Designing a minibinder against FliH

The target is flagellar assembly protein FliH from an Acidobacteriaceae bacterium.

Target sequence: MAKVIRRPAEPLTPIEWPPAGGRAEGKPAIESEPAELAQLKSEVASLQAKLQSSRADVERRIEEALASGRRDGDESARQHFERQLDSERSKLREMMRDVAAAGPKLRRETEEDLVRLSVAISRRILHRELTVDPEALSGLVKAAFDRLDQREIHQVRTDPQSVTTVRKLVEGLDLPRAVKVISDAALGGGSLLIETTRGQLDASIETQLNEIQRGFIDIVRHS

Starting binder: MSVKQIVGIVLSIVAWLKMKNAKDDDERKHYGDLLEKKFKFLFDDGAGYRWKPNEEEKKKLKS

Predicted structure:
Amino acid sequence: MAKVIRRPAEPLTPIEWPPAGGRAEGKPAIESEPAELAQLKSEVASLQAKLQSSRADVERRIEEALASGRRDGDESARQHFERQLDSERSKLREMMRDVAAAGPKLRRETEEDLVRLSVAISRRILHRELTVDPEALSGLVKAAFDRLDQREIHQVRTDPQSVTTVRKLVEGLDLPRAVKVISDAALGGGSLLIETTRGQLDASIETQLNEIQRGFIDIVRHS
Amino acid sequence: MSVKQIVGIVLSIVAWLKMKNAKDDDERKHYGDLLEKKFKFLFDDGAGYRWKPNEEEKKKLKS
Repeated sequence: MAKVIRRPAEPLTPIEWPPAGGRAEGKPAIESEPAELAQLKSEVASLQAKLQSSRADVERRIEEALASGRRDGDESARQHFERQLDSERSKLREMMRDVAAAGPKLRRETEEDLVRLSVAISRRILHRELTVDPEALSGLVKAAFDRLDQREIHQVRTDPQSVTTVRKLVEGLDLPRAVKVISDAALGGGSLLIETTRGQLDASIETQLNEIQRGFIDIVRHS
Repeated sequence: MSVKQIVGIVLSIVAWLKMKNAKDDDERKHYGDLLEKKFKFLFDDGAGYRWKPNEEEKKKLKS
């Protein structure tokens, strides 16, 4: 009788995709190390599968958030943003692989170190996106204005290289009162200070990253 | 697109890498639960900005 009632694609065919020759028989004179190697190979395969699942879930949530905020007829902009995100995801994967291979022990991390690393990587992505995509500033401005009573906004201060773009964005928002957009040479890239009748909102990228980091660390410590 | 969304994506990838280094199922579940809590935080409004009241608003808080 055949070896199996059903005959799946047998990996013993000469060259096809069954390089199953990497199984346990290829290494003489090794006992506990072959078992540890086989365990590590299994862990790598399992983690690769889980990485794919986690990546798919993250990508789905980004797509949902984009879809909930979209206007009709803006499909081309969504597709361009998705390609930019895929490019940055590839660079992130390579950077994380380099960190893992550099020899520092990543397995000794606290939850706080995970948050700090994530924010540091995000900072690099955001600064690069500001350099490459002029529409990145549009999202920053719109999100900050949605946090405020727009009737109370009278001034926006930003860095000199962004002022023309921010002024066009603010004029395009059809705000209920005139808003001055001024440049401040002391401000670095991605700075956004919004003056209102009740005070100032700092929506600068660095402020957002620092406040997000603090908020996550607080959550980690209180759980 | 917001800063919170980008941080959330990166955090998910980093947490996934930590799960690959997990030594047992309890540690793996720990990172999975942490990831879920951070997704909830990212969809809560309000985080990530700093507010500084002006002089008139400060006077109201003091009286």

Every structure and binding outcome here is a computer prediction, never a laboratory measurement.

Problem. The first step makes the binder replacements L11→Y and W51→S. Helical L11 touches target L114, S118 and F216; strand residue W51 covers target R198 through L201. Is the binder predicted to become less sticky?

Solution. Yes, and no reliable pose emerges. Serine probably cannot cover tryptophan's broad patch, though tyrosine could also crowd the helix contact.

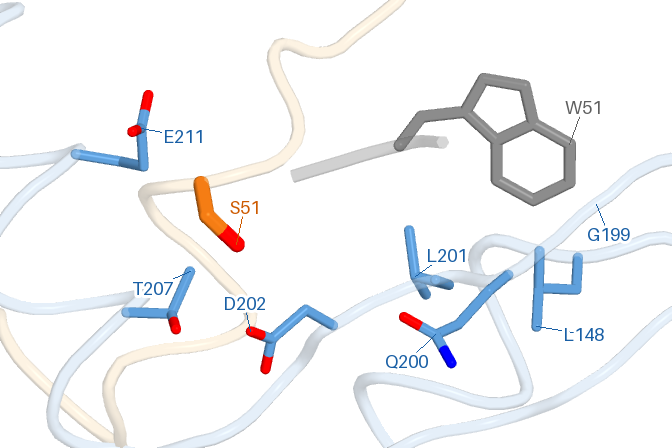
W51→S on the starting pose near target G199, Q200 and L201, with the old side chain gray, the new orange and target residues blue. The close-ups each come from a single predicted structure, whose polar contacts are dashed; the text counts only contacts that most of the models share.

Problem. Next come F41→V, where the second helix meets target G215, F216 and I219, and W51→Q. Relative to the parent sequence, the best design so far, is predicted binding tighter or looser?

Solution. Looser, with placement uncertain. Both replacements remove aromatic rings, presumably sacrificing buried surface.

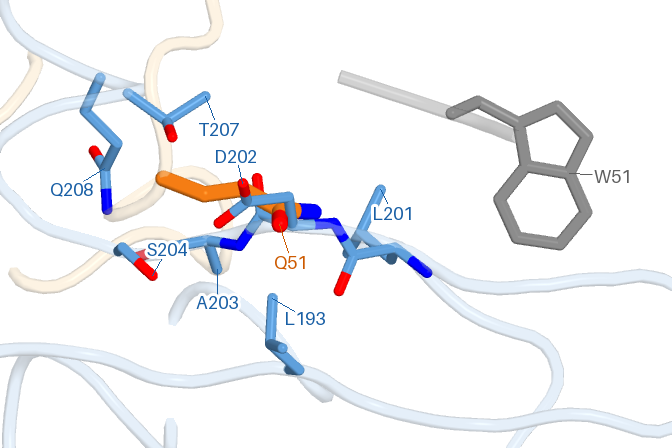
W51→Q on the parent pose, near target L201 and D202.

Problem. L11→K alters the contact with target L114 and F216, and G46→A a loop residue grazing target R147. Recognition would suffer: true?

Solution. True, the model says, finding no convincing pose. Lysine's charge probably suits this oily patch poorly.

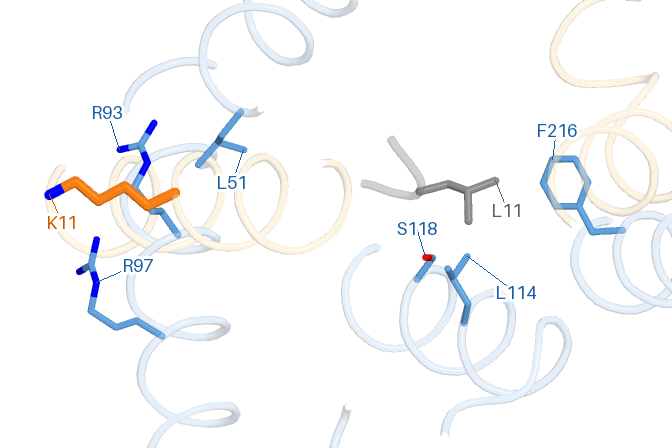
L11→K on the parent pose, near target L114, S118 and F216.

Problem. V3 rests against target L126, Q208 and L209, while G48 skims target Q208 and P53 skims target R198. Are V3→M, G48→N and P53→G likely to reinforce the interaction?

Solution. No, they likely undermine it, leaving the pose uncertain. Methionine may crowd its site, or the altered glycine and proline may reshape the backbone.

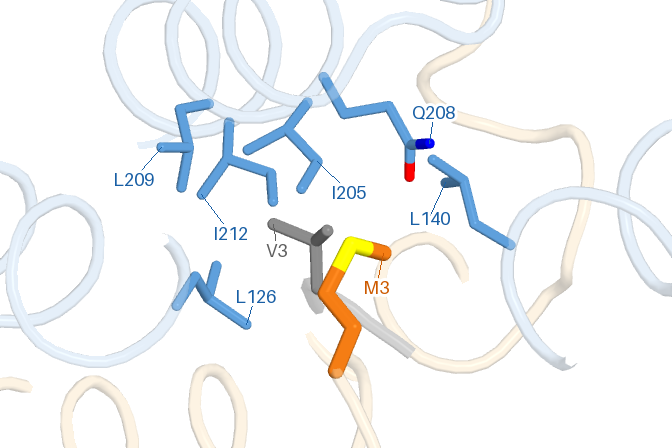
V3→M among target L126, Q208 and L209.

Problem. L17 contacts target M96, and K52 pairs its backbone with target Q200. Do L17→Y and K52→R make the modelled binder less sticky?

Solution. No, stickier, and both enter the parent sequence. Y17 finds no consistent partner. R52 keeps the backbone pairing, adding another hydrogen bond to target Q200 and a salt bridge to target D202, so arginine's reach plausibly helps.

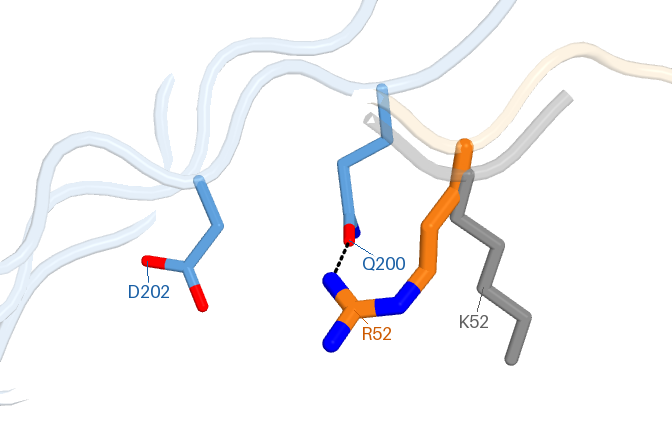
K52→R beside target Q200 and D202.

Problem. K4 touches target I212, K18 touches target L114, and E27 brushes target R107. With K4→F, K18→W and E27→Y, is predicted binding tighter or looser?

Solution. Much looser, without a trustworthy pose. Swapping three charges for bulky rings may disturb the helices or their fit.

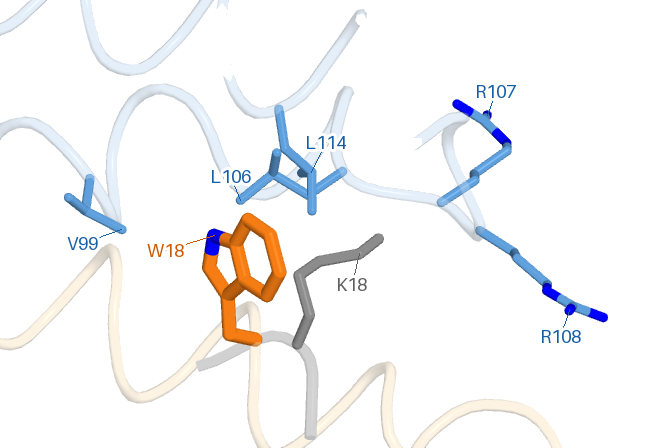
K18→W on the parent pose, near target L106 and L114.

Problem. K18→T shortens the side chain against target L114. Y49→Q changes a loop residue nestled among target A144, R147, L201, A203 and Q208. Recognition would be impaired: true?

Solution. True, severely so in the prediction, and no pose is dependable. Glutamine probably cannot fill the ring's pocket, though threonine may share the blame.

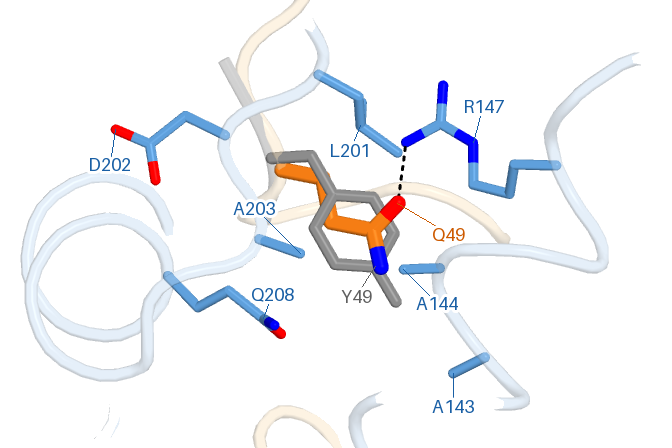
Y49→Q among target A144, R147 and L201.

Problem. V7 contacts target I212 and F216. R50 and R52 pair with the target's strand and form salt bridges to its E211 and D202, respectively. Are V7→I, R50→V and R52→I likely to strengthen the interaction?

Solution. No, they likely weaken it greatly, and placement becomes unreliable. Neither new strand residue can form a salt bridge, a plausible cost.

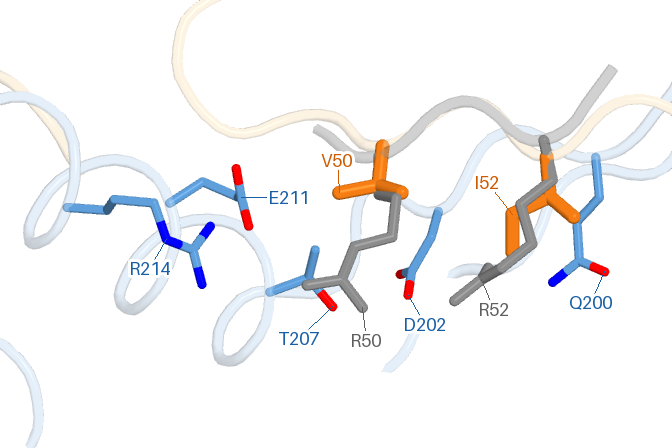
R50→V and R52→I near target Q200, D202 and E211.

Problem. V7 and the second helix's L42 both lean on target F216. Do V7→L and L42→W reduce predicted stickiness?

Solution. Yes, sharply, and the model cannot settle on a pose. Enlarging two residues against one target ring may overfill the space.

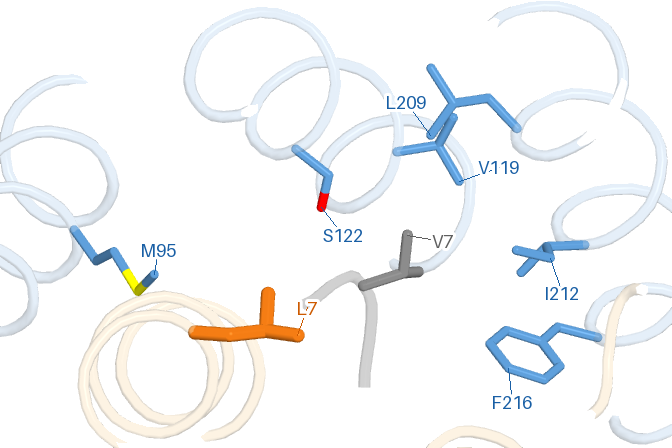
V7→L on the parent pose, near target I212 and F216.

Problem. Y49→R changes the pocket residue beside target R147, R52→K the partner of target D202, and P53→I a faint contact with target R198. Is predicted binding tighter or looser?

Solution. Far looser, with no credible pose. Arginine at 49 may be repelled by target R147, although the other replacements could contribute.

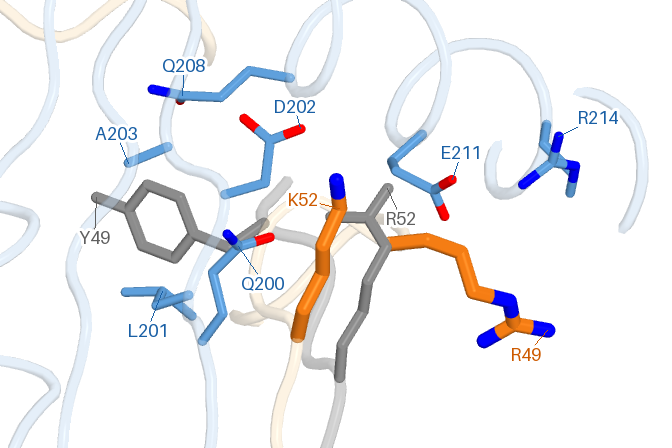
Y49→R and R52→K on the parent pose, near target L201, D202 and Q208.

Problem. V3→L enlarges a residue against target L126, Q208, L209 and I212; E27→Q neutralizes one at the fringe of target R107. Recognition would suffer: true?

Solution. True, the predicted loss is large and the pose unresolved. As with methionine, position 3 may lack room, but the contacts do not explain so steep a drop.

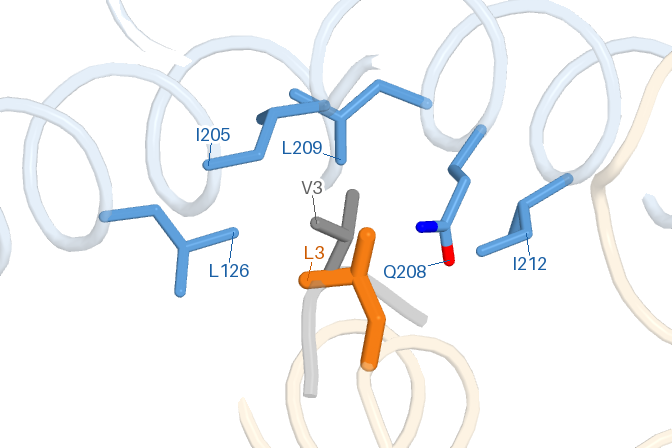
V3→L among target L126, L209 and I212.

Problem. In the first helix, I6 meets target S122 and L126, and V10 meets target S118 and I121. Are I6→N and V10→F likely to reinforce the interaction?

Solution. No, they likely undermine it. N6 hydrogen-bonds to target S122 but leaves L126, while F10 additionally reaches target I125. The new bond may not repay the lost hydrophobic contact.

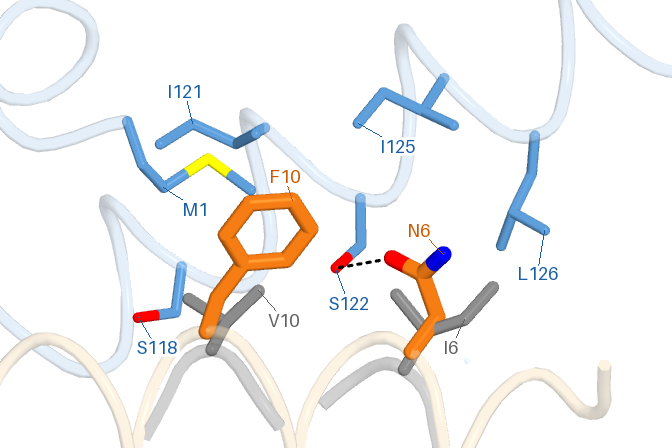
V10→F and I6→N near target I121, S122 and I125, with the old binder overlaid on the new pose.

Problem. I6→V trims the residue against target S122 and L126. K38→L removes the second helix's salt bridge to target E111 and hydrogen bond to target S223. Is the binder predicted to be less sticky?

Solution. No, much stickier, and both replacements are kept. V6 adds target I125, and L38 lies against target F216 and I219. Binder L34 and L42 gain hydrophobic contacts too, though R52 loses its salt bridge. A more continuous nonpolar face probably explains the gain.

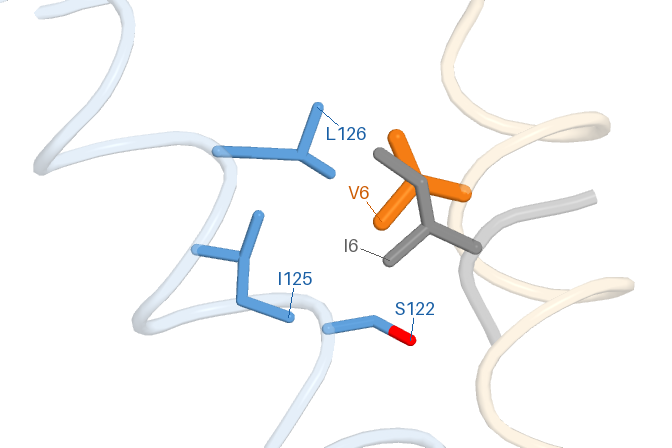
I6→V beside target S122, I125 and L126.

Problem. K4 now lacks a stable partner, V7 touches target I212 and F216, and Y49 occupies its pocket. With K4→Y, V7→L and Y49→H, is predicted binding tighter or looser?

Solution. Looser. Y4 reaches target I212, L7 adds target S118 and V119, and H49 hydrogen-bonds to target R147. However, H49 loses target A144, and binder D45 loses its backbone bond to target R147. The smaller ring may anchor the loop less well.

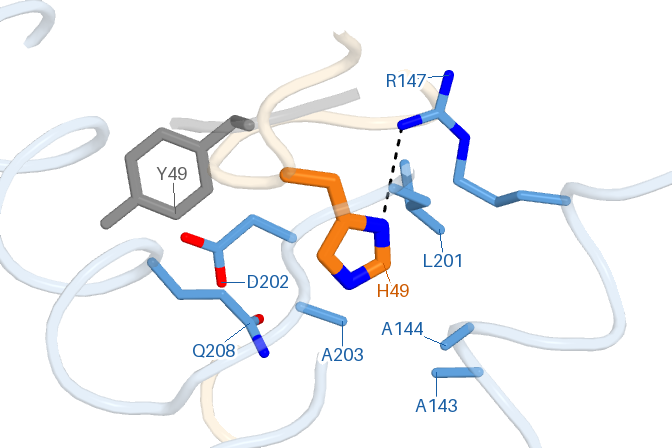
Y49→H among target A144, R147 and L201.

Problem. K18 touches target L114, D45's backbone bonds to target R147, and G46 grazes that arginine. K18→M, D45→P and G46→N would impair recognition: true?

Solution. Not true; predicted recognition improves, and all three join the parent sequence. M18 retains target L114. P45 keeps the backbone bond and rests against target R147, to which N46 also hydrogen-bonds. A firmer loop may outweigh R52's lost side-chain bond to target Q200.

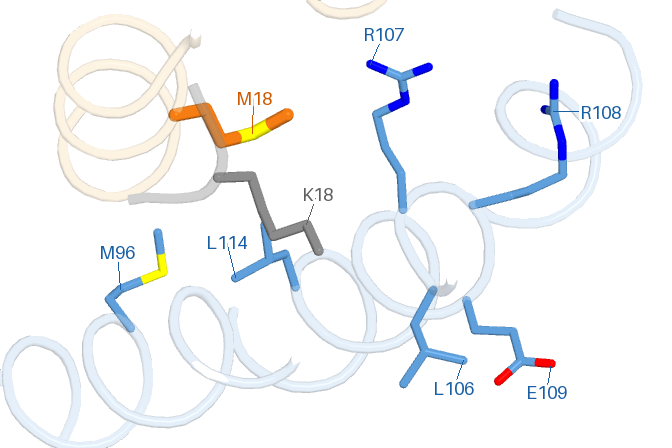
K18→M near target L106 and L114.

Problem. V3 sits among target L126, I205, Q208 and L209, and Y31 against target R107 and E111. Are V3→E and Y31→W likely to strengthen the interaction?

Solution. No, they likely weaken it. W31 trades target R107 for L114. E3 hydrogen-bonds to target Q208 but abandons I205 and L209, suggesting that charge suits this hollow poorly.

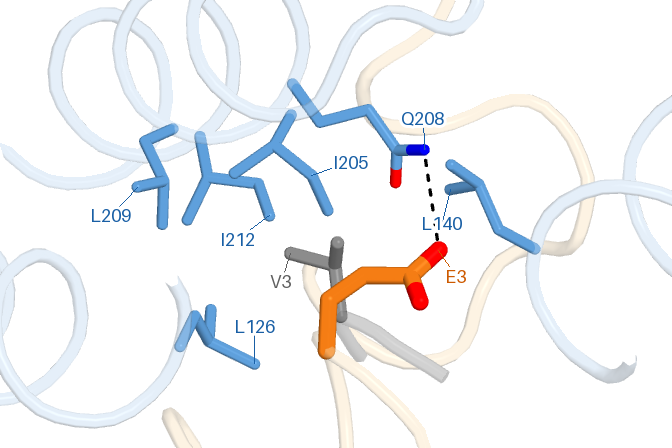
V3→E among target L126, I205, Q208 and L209.

Problem. L38 contacts target F216 and I219, and R52 pairs with target Q200. Do L38→P and R52→L lower predicted stickiness?

Solution. Yes, greatly. Both positions keep their partners, but the binder shifts and its N54 loses hydrogen bonds to target T197 and R198. Proline probably distorts the second helix.

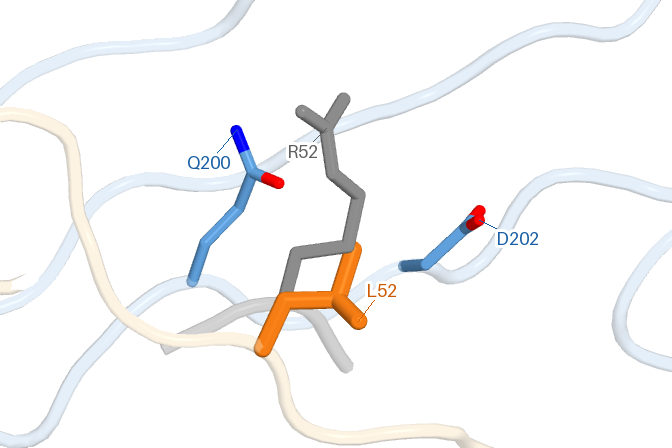
R52→L beside target Q200 and D202, with the old binder overlaid on the new pose.

Problem. V7→K changes the contact with target I212 and F216, and Y49→M the ring between target R147 and L201. Is predicted binding tighter or looser?

Solution. Much looser. M49 stays in the pocket, but K7 hardly reaches target I212, the pose moves, and binder V3 loses its hydrophobic partners. Lysine's charge may dislodge the first helix.

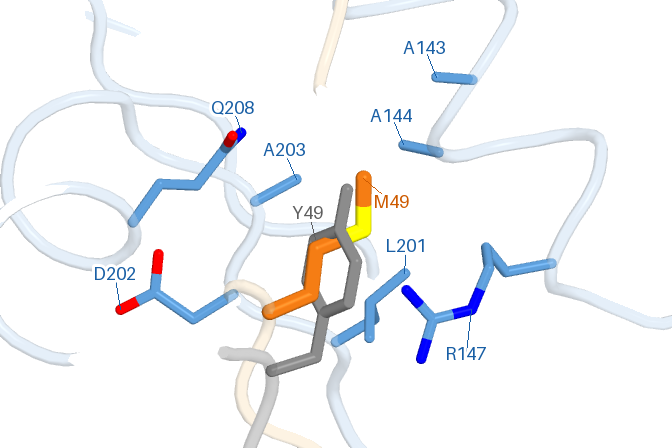
Y49→M among target A143, A144, R147 and L201.

The best design, predicted to bind far better than the start and with a confident interface, carries I6→V, L17→Y, K18→M, K38→L, D45→P, G46→N and K52→R.

Final binder: MSVKQVVGIVLSIVAWYMMKNAKDDDERKHYGDLLEKLFKFLFDPNAGYRWRPNEEEKKKLKS

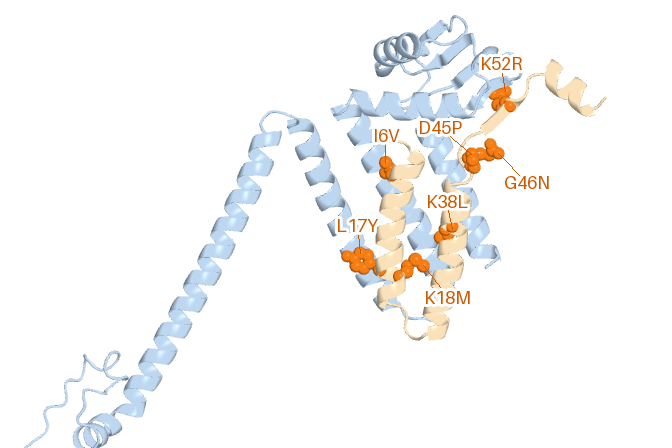
The final complex, with the target pale blue, the binder pale orange and side chains that differ from the start as orange spheres.

Since replacements always come in groups, each position's preference is an inference. The predictions favor compact valines at binder positions 3, 6, 7 and 10, facing target I121, I125, L126, L209 and I212, and hydrophobic L11, L38, F41 and L42 around target F216. They favor tyrosine at 49 in the pocket beside target R147, with P45 and N46 holding that arginine. Along the target's strand they favor tryptophan at 51, flanked by arginines whose backbones pair with target D202 and Q200, with R50 also bridging to target E211.

They disfavor charge at 3, 7 or 11, extra bulk at 3 or 7, proline within the second helix, and trading the rings at 49 or 51 for smaller side chains.